# Editing a nanobody against a Pontibacter lipocalin-like domain-containing protein

Target sequence: MKKTTYVVYLGFIALTTLTACFEVEEPAPSFDAESVKASVQGRWAVEKVSNKLCRDNSCTSNTVAGTPQEYFEFRADSAYVLRTGASINATLCDAYKAEYDQGGVILLSNASRKERFKIVELKANKAVMESTFTGRDPAAVFTDTYYLYR

Starting nanobody, numbered sequentially along the chain: QVQLVESGGGSVQAGGSLRLSCAASGNLKMFFVVGWFRQGPGKEREGVASILIQYRFTYYTDSVKGRFTISQDNAKNTIYLQMNSLKPEDTAMYFCAGTKGRYFDFGYSGDYDYWGRGTQVTVSS

Predicted complex (target, then binder):
Amino acid sequence: MKKTTYVVYLGFIALTTLTACFEVEEPAPSFDAESVKASVQGRWAVEKVSNKLCRDNSCTSNTVAGTPQEYFEFRADSAYVLRTGASINATLCDAYKAEYDQGGVILLSNASRKERFKIVELKANKAVMESTFTGRDPAAVFTDTYYLYR
Amino acid sequence: QVQLVESGGGSVQAGGSLRLSCAASGNLKMFFVVGWFRQGPGKEREGVASILIQYRFTYYTDSVKGRFTISQDNAKNTIYLQMNSLKPEDTAMYFCAGTKGRYFDFGYSGDYDYWGRGTQVTVSS
């Protein structure tokens, strides 16, 4: 008894199934503010930072490894950040008010800066967050991606 | 207070080359962007080339593309402008400028908070 028709049918089904099962619905994680606030508390070291600039449908990026001195520390409604190039006096960090908004957004602000971070991955020992901004030219879009660990 | 100090200006014949240096007295990484402006006699100050310190992205005004190259050396806290195939039209006082601010336009001098005193470049025909 020949199974040729069955093999061709299974081949088409398998190919169609793989195509249909190619997950279009792997959406960005949805994060509620209180869960993010609870989960992010404490100090995170910086593994690396990706600095991307997109302009006129062309993007460039540069990735720089973190140093042992760099961190993001979240404490309730505050945050304390030490980043590469901040100060030659490495014992001083930037202090921020931290506000937690829907969709995994963390707003860090102080007298001189406002920064918006969006959580894109949050695990017990790994976090990834993005900060997107523009300058005077809205066609130039900057995205800084922080890969954090603890 | 961080200072920007230019050097490397001078006189050269058309077709020649010069390299300008901009040394920062502090950590270059404090700046979001550092760049070069120039001002010729009776002309407005114009942007020449800029580099985004953390992104290593470079901008050039059209008249210098392919002839000028901006680069950074973090170890020396210095930005360079290599100027090749110089033309008499490149004659100007060249200024190094920087800002910590993210709200900027590469060609708008008003967005830059830190300025050097300038170095003269003269290109004779």

All structures and outcomes here are computed, with binding judged by scoring modelled interfaces rather than by measurement.

## CDR3 and the aromatic contacts of CDR1 and CDR2

The first mutant, Y55→F/Y103→F/D111→N, is far inferior to the starting design by the score. Originally, binder Y55 lies against target N51, K52 and F142 and hydrogen-bonds to D144. Binder Y103 rests on the target's G135–R136 loop, where binder D111 forms a salt bridge with R136. These conservative-looking edits remove both hydroxyls and a charge, so lost polar bonds may be responsible, but the mutant cannot be placed reliably on the target.

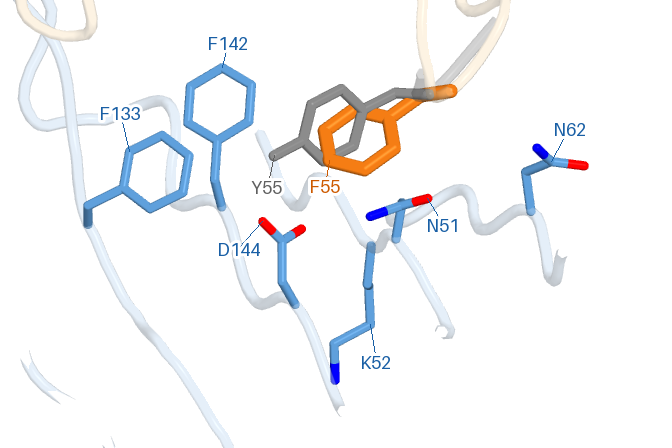
Y55→F overlaid on the earlier pose, with the old side chain gray, the new one orange, and target residues including N51, F142 and D144 blue. Only one of the repeated predictions is pictured each time, with dashes for its possible hydrogen bonds; only those that persist from model to model count as bonds in the text.

With F32→A/R102→H, predicted affinity is far lower than at the start. Binder F32 sits against target F133 and F142, while binder R102 leans on F133 and pairs with target E115. Alanine removes the ring, and histidine is shorter than arginine and mostly neutral. Either could leave this aromatic patch poorly covered, though the new binding geometry is uncertain.

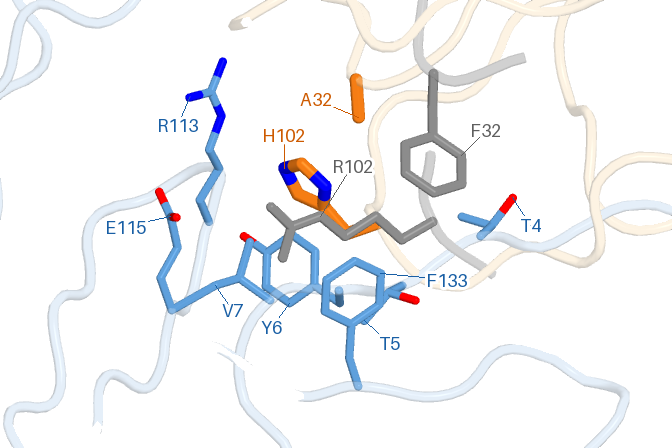
F32→A and R102→H, with target residues including R113, E115 and F133.

F104→I/F106→Y is far superior by the score and becomes the running best. Binder F104 had a backbone-to-backbone hydrogen bond with target R136, which I104 only grazes. Binder position 106, previously without a lasting contact, now brushes target F142. Elsewhere, binder D105 eases off target R136, and binder R102 loses both its salt bridge to target E115 and its proximity to target R83. Less repulsion between those arginines may help, but the contacts do not readily explain so large a gain.

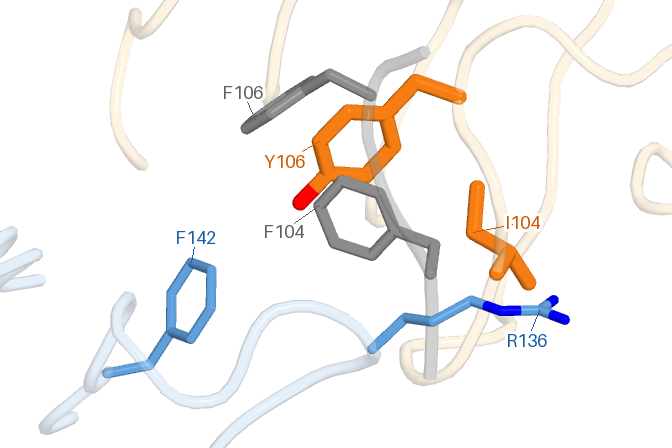
F104→I and F106→Y, with target R136 and F142.

## CDR1 and the target loop at T84

Adding K29→R/V34→M/G110→K gives higher predicted affinity, and these edits are carried forward too. In the previous running best, binder K29 forms a salt bridge with target E70; R29 instead lies against target V64 and T84. Arginine's broad, flat end may suit that surface. Binder positions 34 and 110 make no persistent contact before or after, but could act indirectly, so R29 cannot take sole credit.

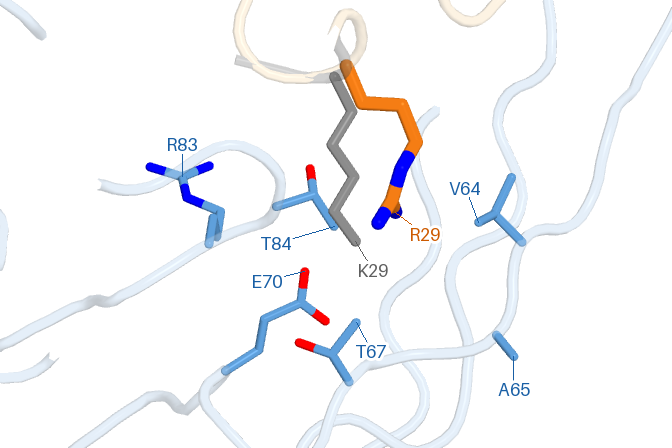
K29→R, with target residues including V64, E70 and T84.

## The contacts at target N51 and R136

M30→S/Q54→N/Y103→D leaves predicted affinity about the same, so the running best stands. Binder M30's contact with target G85 gives way to a faint one between S30 and target T84. The shorter N54 still meets target N51 but lacks Q54's hydrogen bond, and D103 only skims the target loop that Y103 covered. These weakened contacts seem dispensable, unless the edits offset one another.

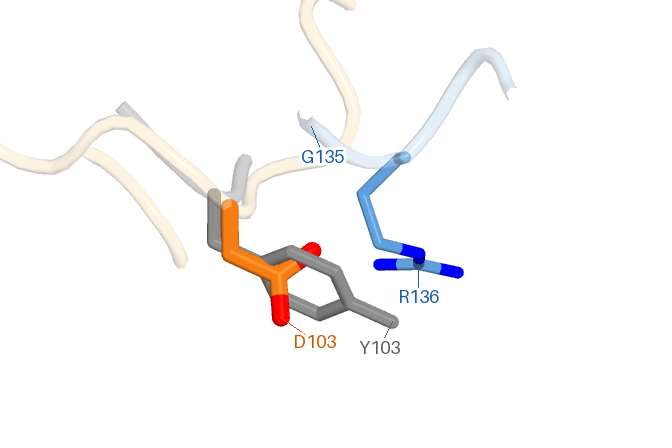
Y103→D beside target G135 and R136.

R56→I/Y103→D is roughly level with the running best by the score and is not kept. Binder I56 loses R56's slight contact with target N62. This time D103 forms a salt bridge and backbone-mediated hydrogen bonds with target R136. Aspartate complements arginine well, but these bonds may merely replace what the tyrosine ring supplied.

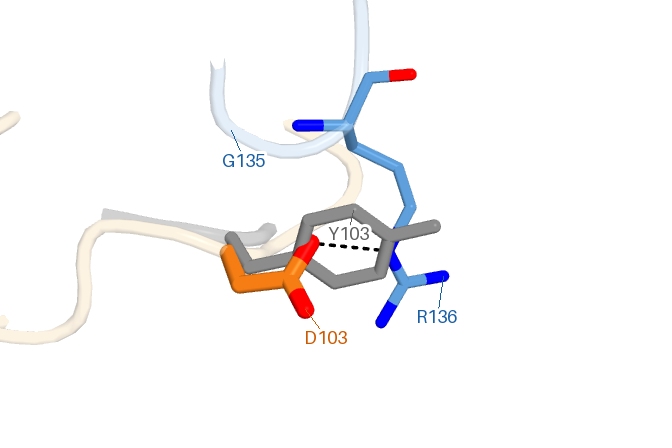
Y103→D and the target loop residues G135 and R136.

Predicted affinity is also essentially unchanged for Q54→N/Y103→D/S109→P, which is set aside. Binder N54 again touches target N51 without a hydrogen bond, D103 pairs with target R136, and binder position 109 has no regular contact as either residue. Together, these mutants suggest that position 103 does not need a ring.

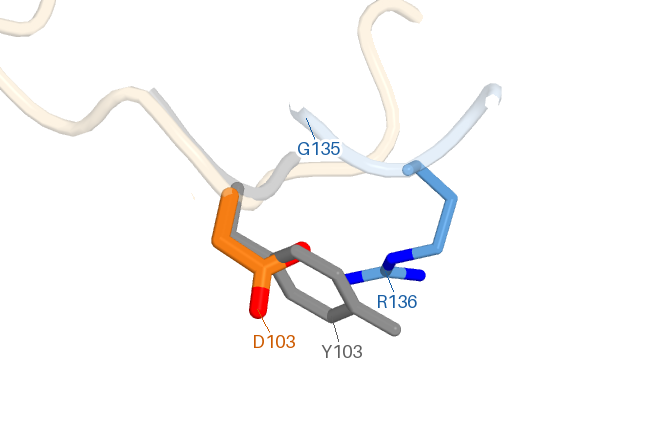
Target G135 and R136 alongside the binder's Y103→D.

## The target strands around L53, F133 and F142

F32→Y/F57→L/D111→G has much lower predicted affinity than the running best. Before the edits, binder F32 covers target F133 and F142, binder F57 lies along target L53 and R55, and binder D111 only just reaches target R136. No dependable pose emerges afterward. A hydroxyl in a nonpolar contact, the loss of a flat ring, or glycine's flexibility could each be costly.

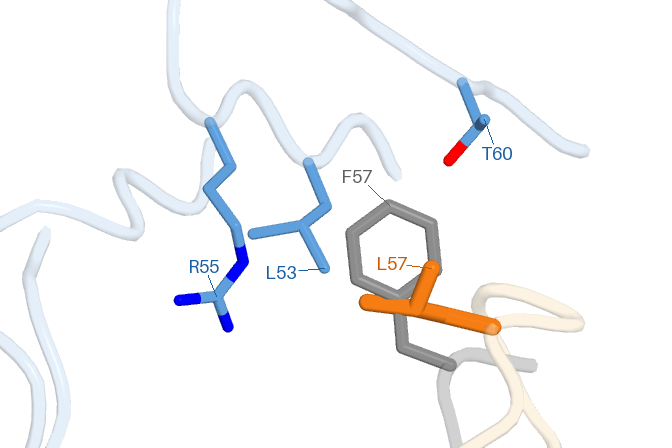
F57→L, with target L53, R55 and T60.

By the score, N27→S/Y55→N/D111→S is far inferior. In the running best, binder N27 contacts target G85, and binder Y55 spans target N51, K52, L53 and F142 while bonding to D144. Asparagine offers neither that reach nor that surface. With D111's contact already marginal, Y55→N is a reasonable suspect, but the edit is not isolated and the mutant's placement is unreliable.

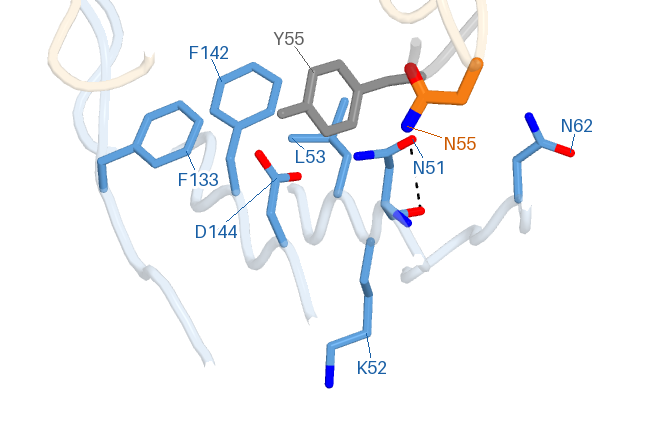
Y55→N, with target residues including N51, L53, F142 and D144.

For R102→E/Y103→A, predicted affinity is far lower. Binder R102 rests on target F133 near the positive R113, so glutamate might look like a better electrostatic match. However, it is shorter, and the target's acidic E115 is also nearby. Alanine, meanwhile, offers target R136 neither tyrosine's surface nor aspartate's charge. Both explanations are tentative, since the mutant has no well-defined pose.

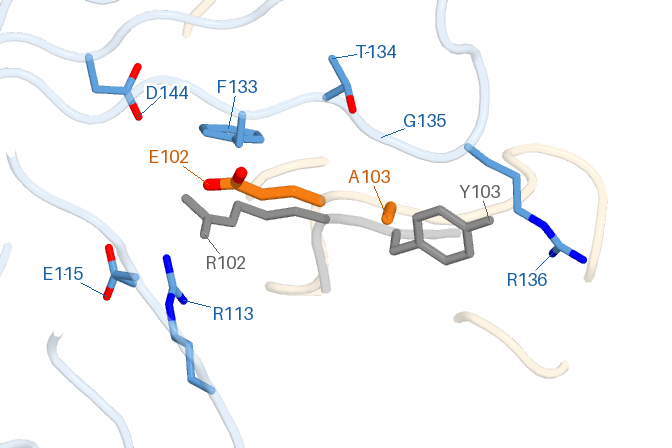
R102→E and Y103→A overlaid on the earlier pose, with target residues including R113, E115, F133 and R136.

Q54→H/R102→M comes out far inferior to the running best by the score. Binder H54 still touches target N51, and M102 keeps the contact with target F133 while removing the like-charge pairing with R113. The hydrogen bond to N51 disappears, but earlier N54 mutants tolerate that. The contacts leave this drop unexplained.

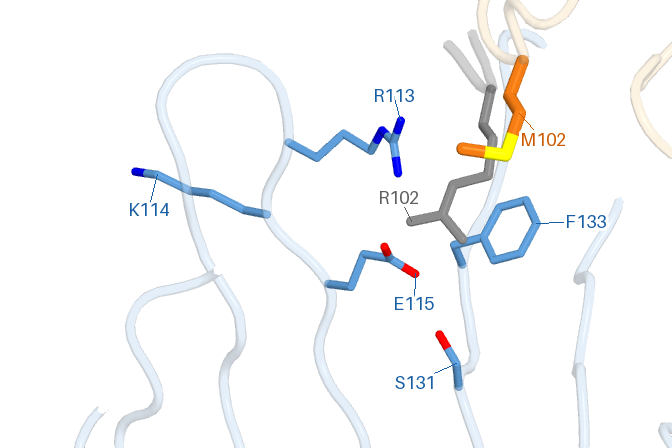
R102→M, with target residues including R113, E115 and F133.

V33→A/Q54→N/F57→R gives much lower predicted affinity. The nanobody shifts: N54 leaves target N51, R57 keeps none of F57's contacts, and binder R29 and M30 come away from target T84 and G85. Replacing a ring with a positive charge beside target L53 and R55 plausibly disrupts the fit. Binder position 33 makes no stable contact either way, though shrinking it could alter CDR1's support.

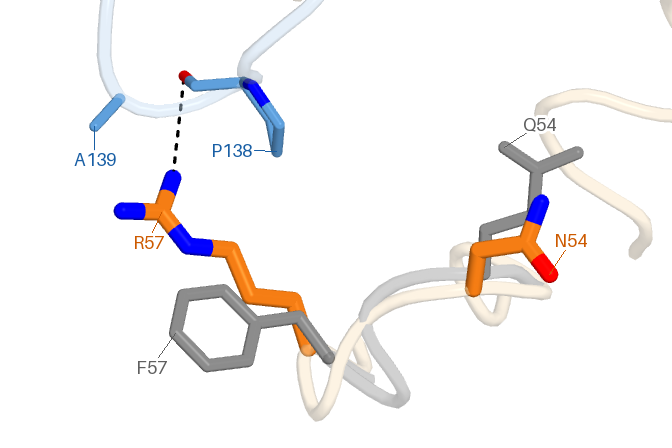
F57→R and Q54→N, with the old binder overlaid on the new pose and target P138 and A139 drawn.

The mutant F32→W/D105→Y is far inferior by the score. Tryptophan may be too bulky where binder F32 meets target F133 and F142. Tyrosine also adds bulk, and removes a negative charge, where binder D105 lightly touches target R136. The modelled complex is too uncertain to distinguish these possibilities.

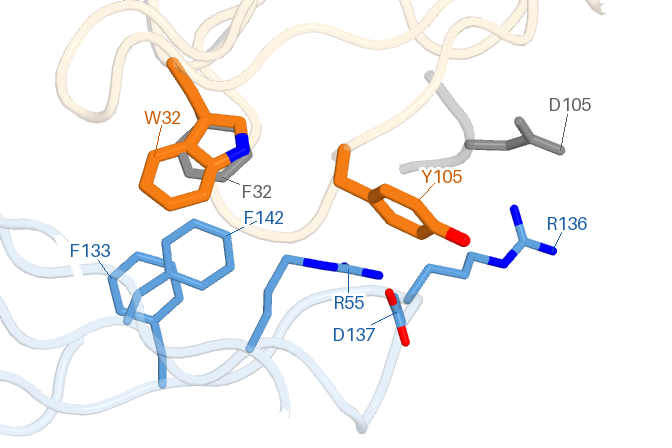
F32→W and D105→Y overlaid on the earlier pose, with target residues including F133, R136 and F142.

Predicted affinity is much lower with R29→K/Y55→W. Binder R29 contacts target V64 and T84, but earlier designs dock with lysine there, so suspicion falls more on W55. Its larger ring lacks tyrosine's hydroxyl for bonding to target D144 and may fit poorly beside F142. There is no trustworthy pose to confirm this.

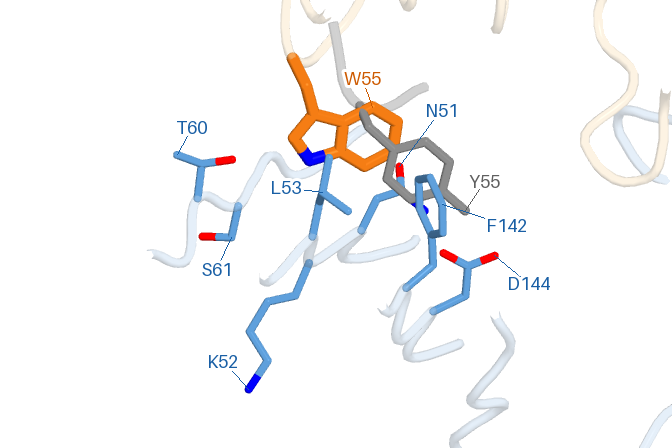
Y55→W, with target residues including K52, L53, F142 and D144.

## CDR2 near target N51 and N62

Q54→N/R56→I/T58→P is superior by the score and becomes the running best. Binder N54 keeps contact with target N51 without the hydrogen bond, I56 grazes target N62 as R56 did, and position 58 has no consistent contact before or after. The unedited binder Y59, however, now rests against target D137 and hydrogen-bonds to it. Proline may restrain the backbone in a way that presents Y59, particularly as the other two edits have appeared without a gain, but it is never tested alone.

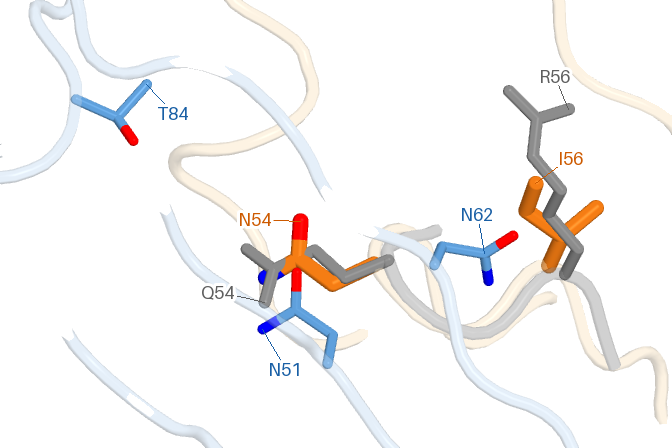
Q54→N and R56→I, with target N51, N62 and T84.

## The whole interface

That mutant is the overall best, with a confidently modelled interface and far higher predicted affinity than the start. It carries K29→R/V34→M/Q54→N/R56→I/T58→P/F104→I/F106→Y/G110→K.

Final sequence: QVQLVESGGGSVQAGGSLRLSCAASGNLRMFFVMGWFRQGPGKEREGVASILINYIFPYYTDSVKGRFTISQDNAKNTIYLQMNSLKPEDTAMYFCAGTKGRYIDYGYSKDYDYWGRGTQVTVSS

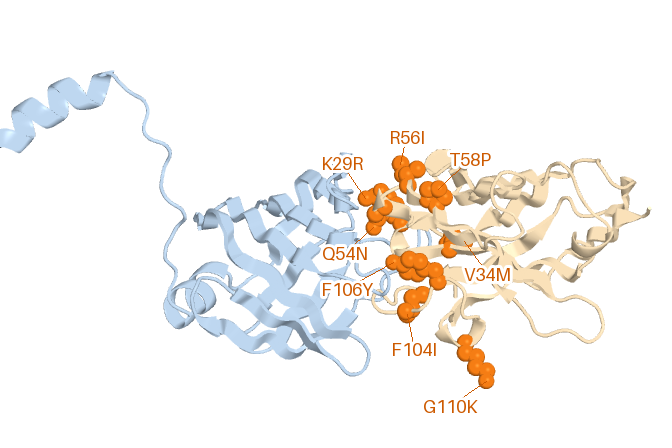
The final complex, with the target pale blue, the binder pale orange, and side chains that differ from the start as orange spheres.

The predictions favor aromatic side chains of the original size against the target's strands. Binder F32 covers target F133 and F142, with binder L52 also meeting F142. Binder Y55 combines broad packing with a hydrogen bond to target D144, and binder F57 lies on target L53 and R55. Arginine appears preferred at binder position 102, where it contacts target F133 and, in the final model, pairs again with E115 despite nearby R113.

Around that core, binder R29 contacts target V64 and T84 and now hydrogen-bonds to N51, while binder Y59 engages target D137. There is more freedom at binder position 54, which accepts glutamine or asparagine, and at 103, where tyrosine or aspartate can face target R136.

The predictions argue against resizing the rings at binder positions 32, 55 and 57, adding a hydroxyl to F32, removing Y55's hydroxyl, or replacing R102. Every mutant that alters one of those four positions has far lower predicted affinity, although each carries more than one edit.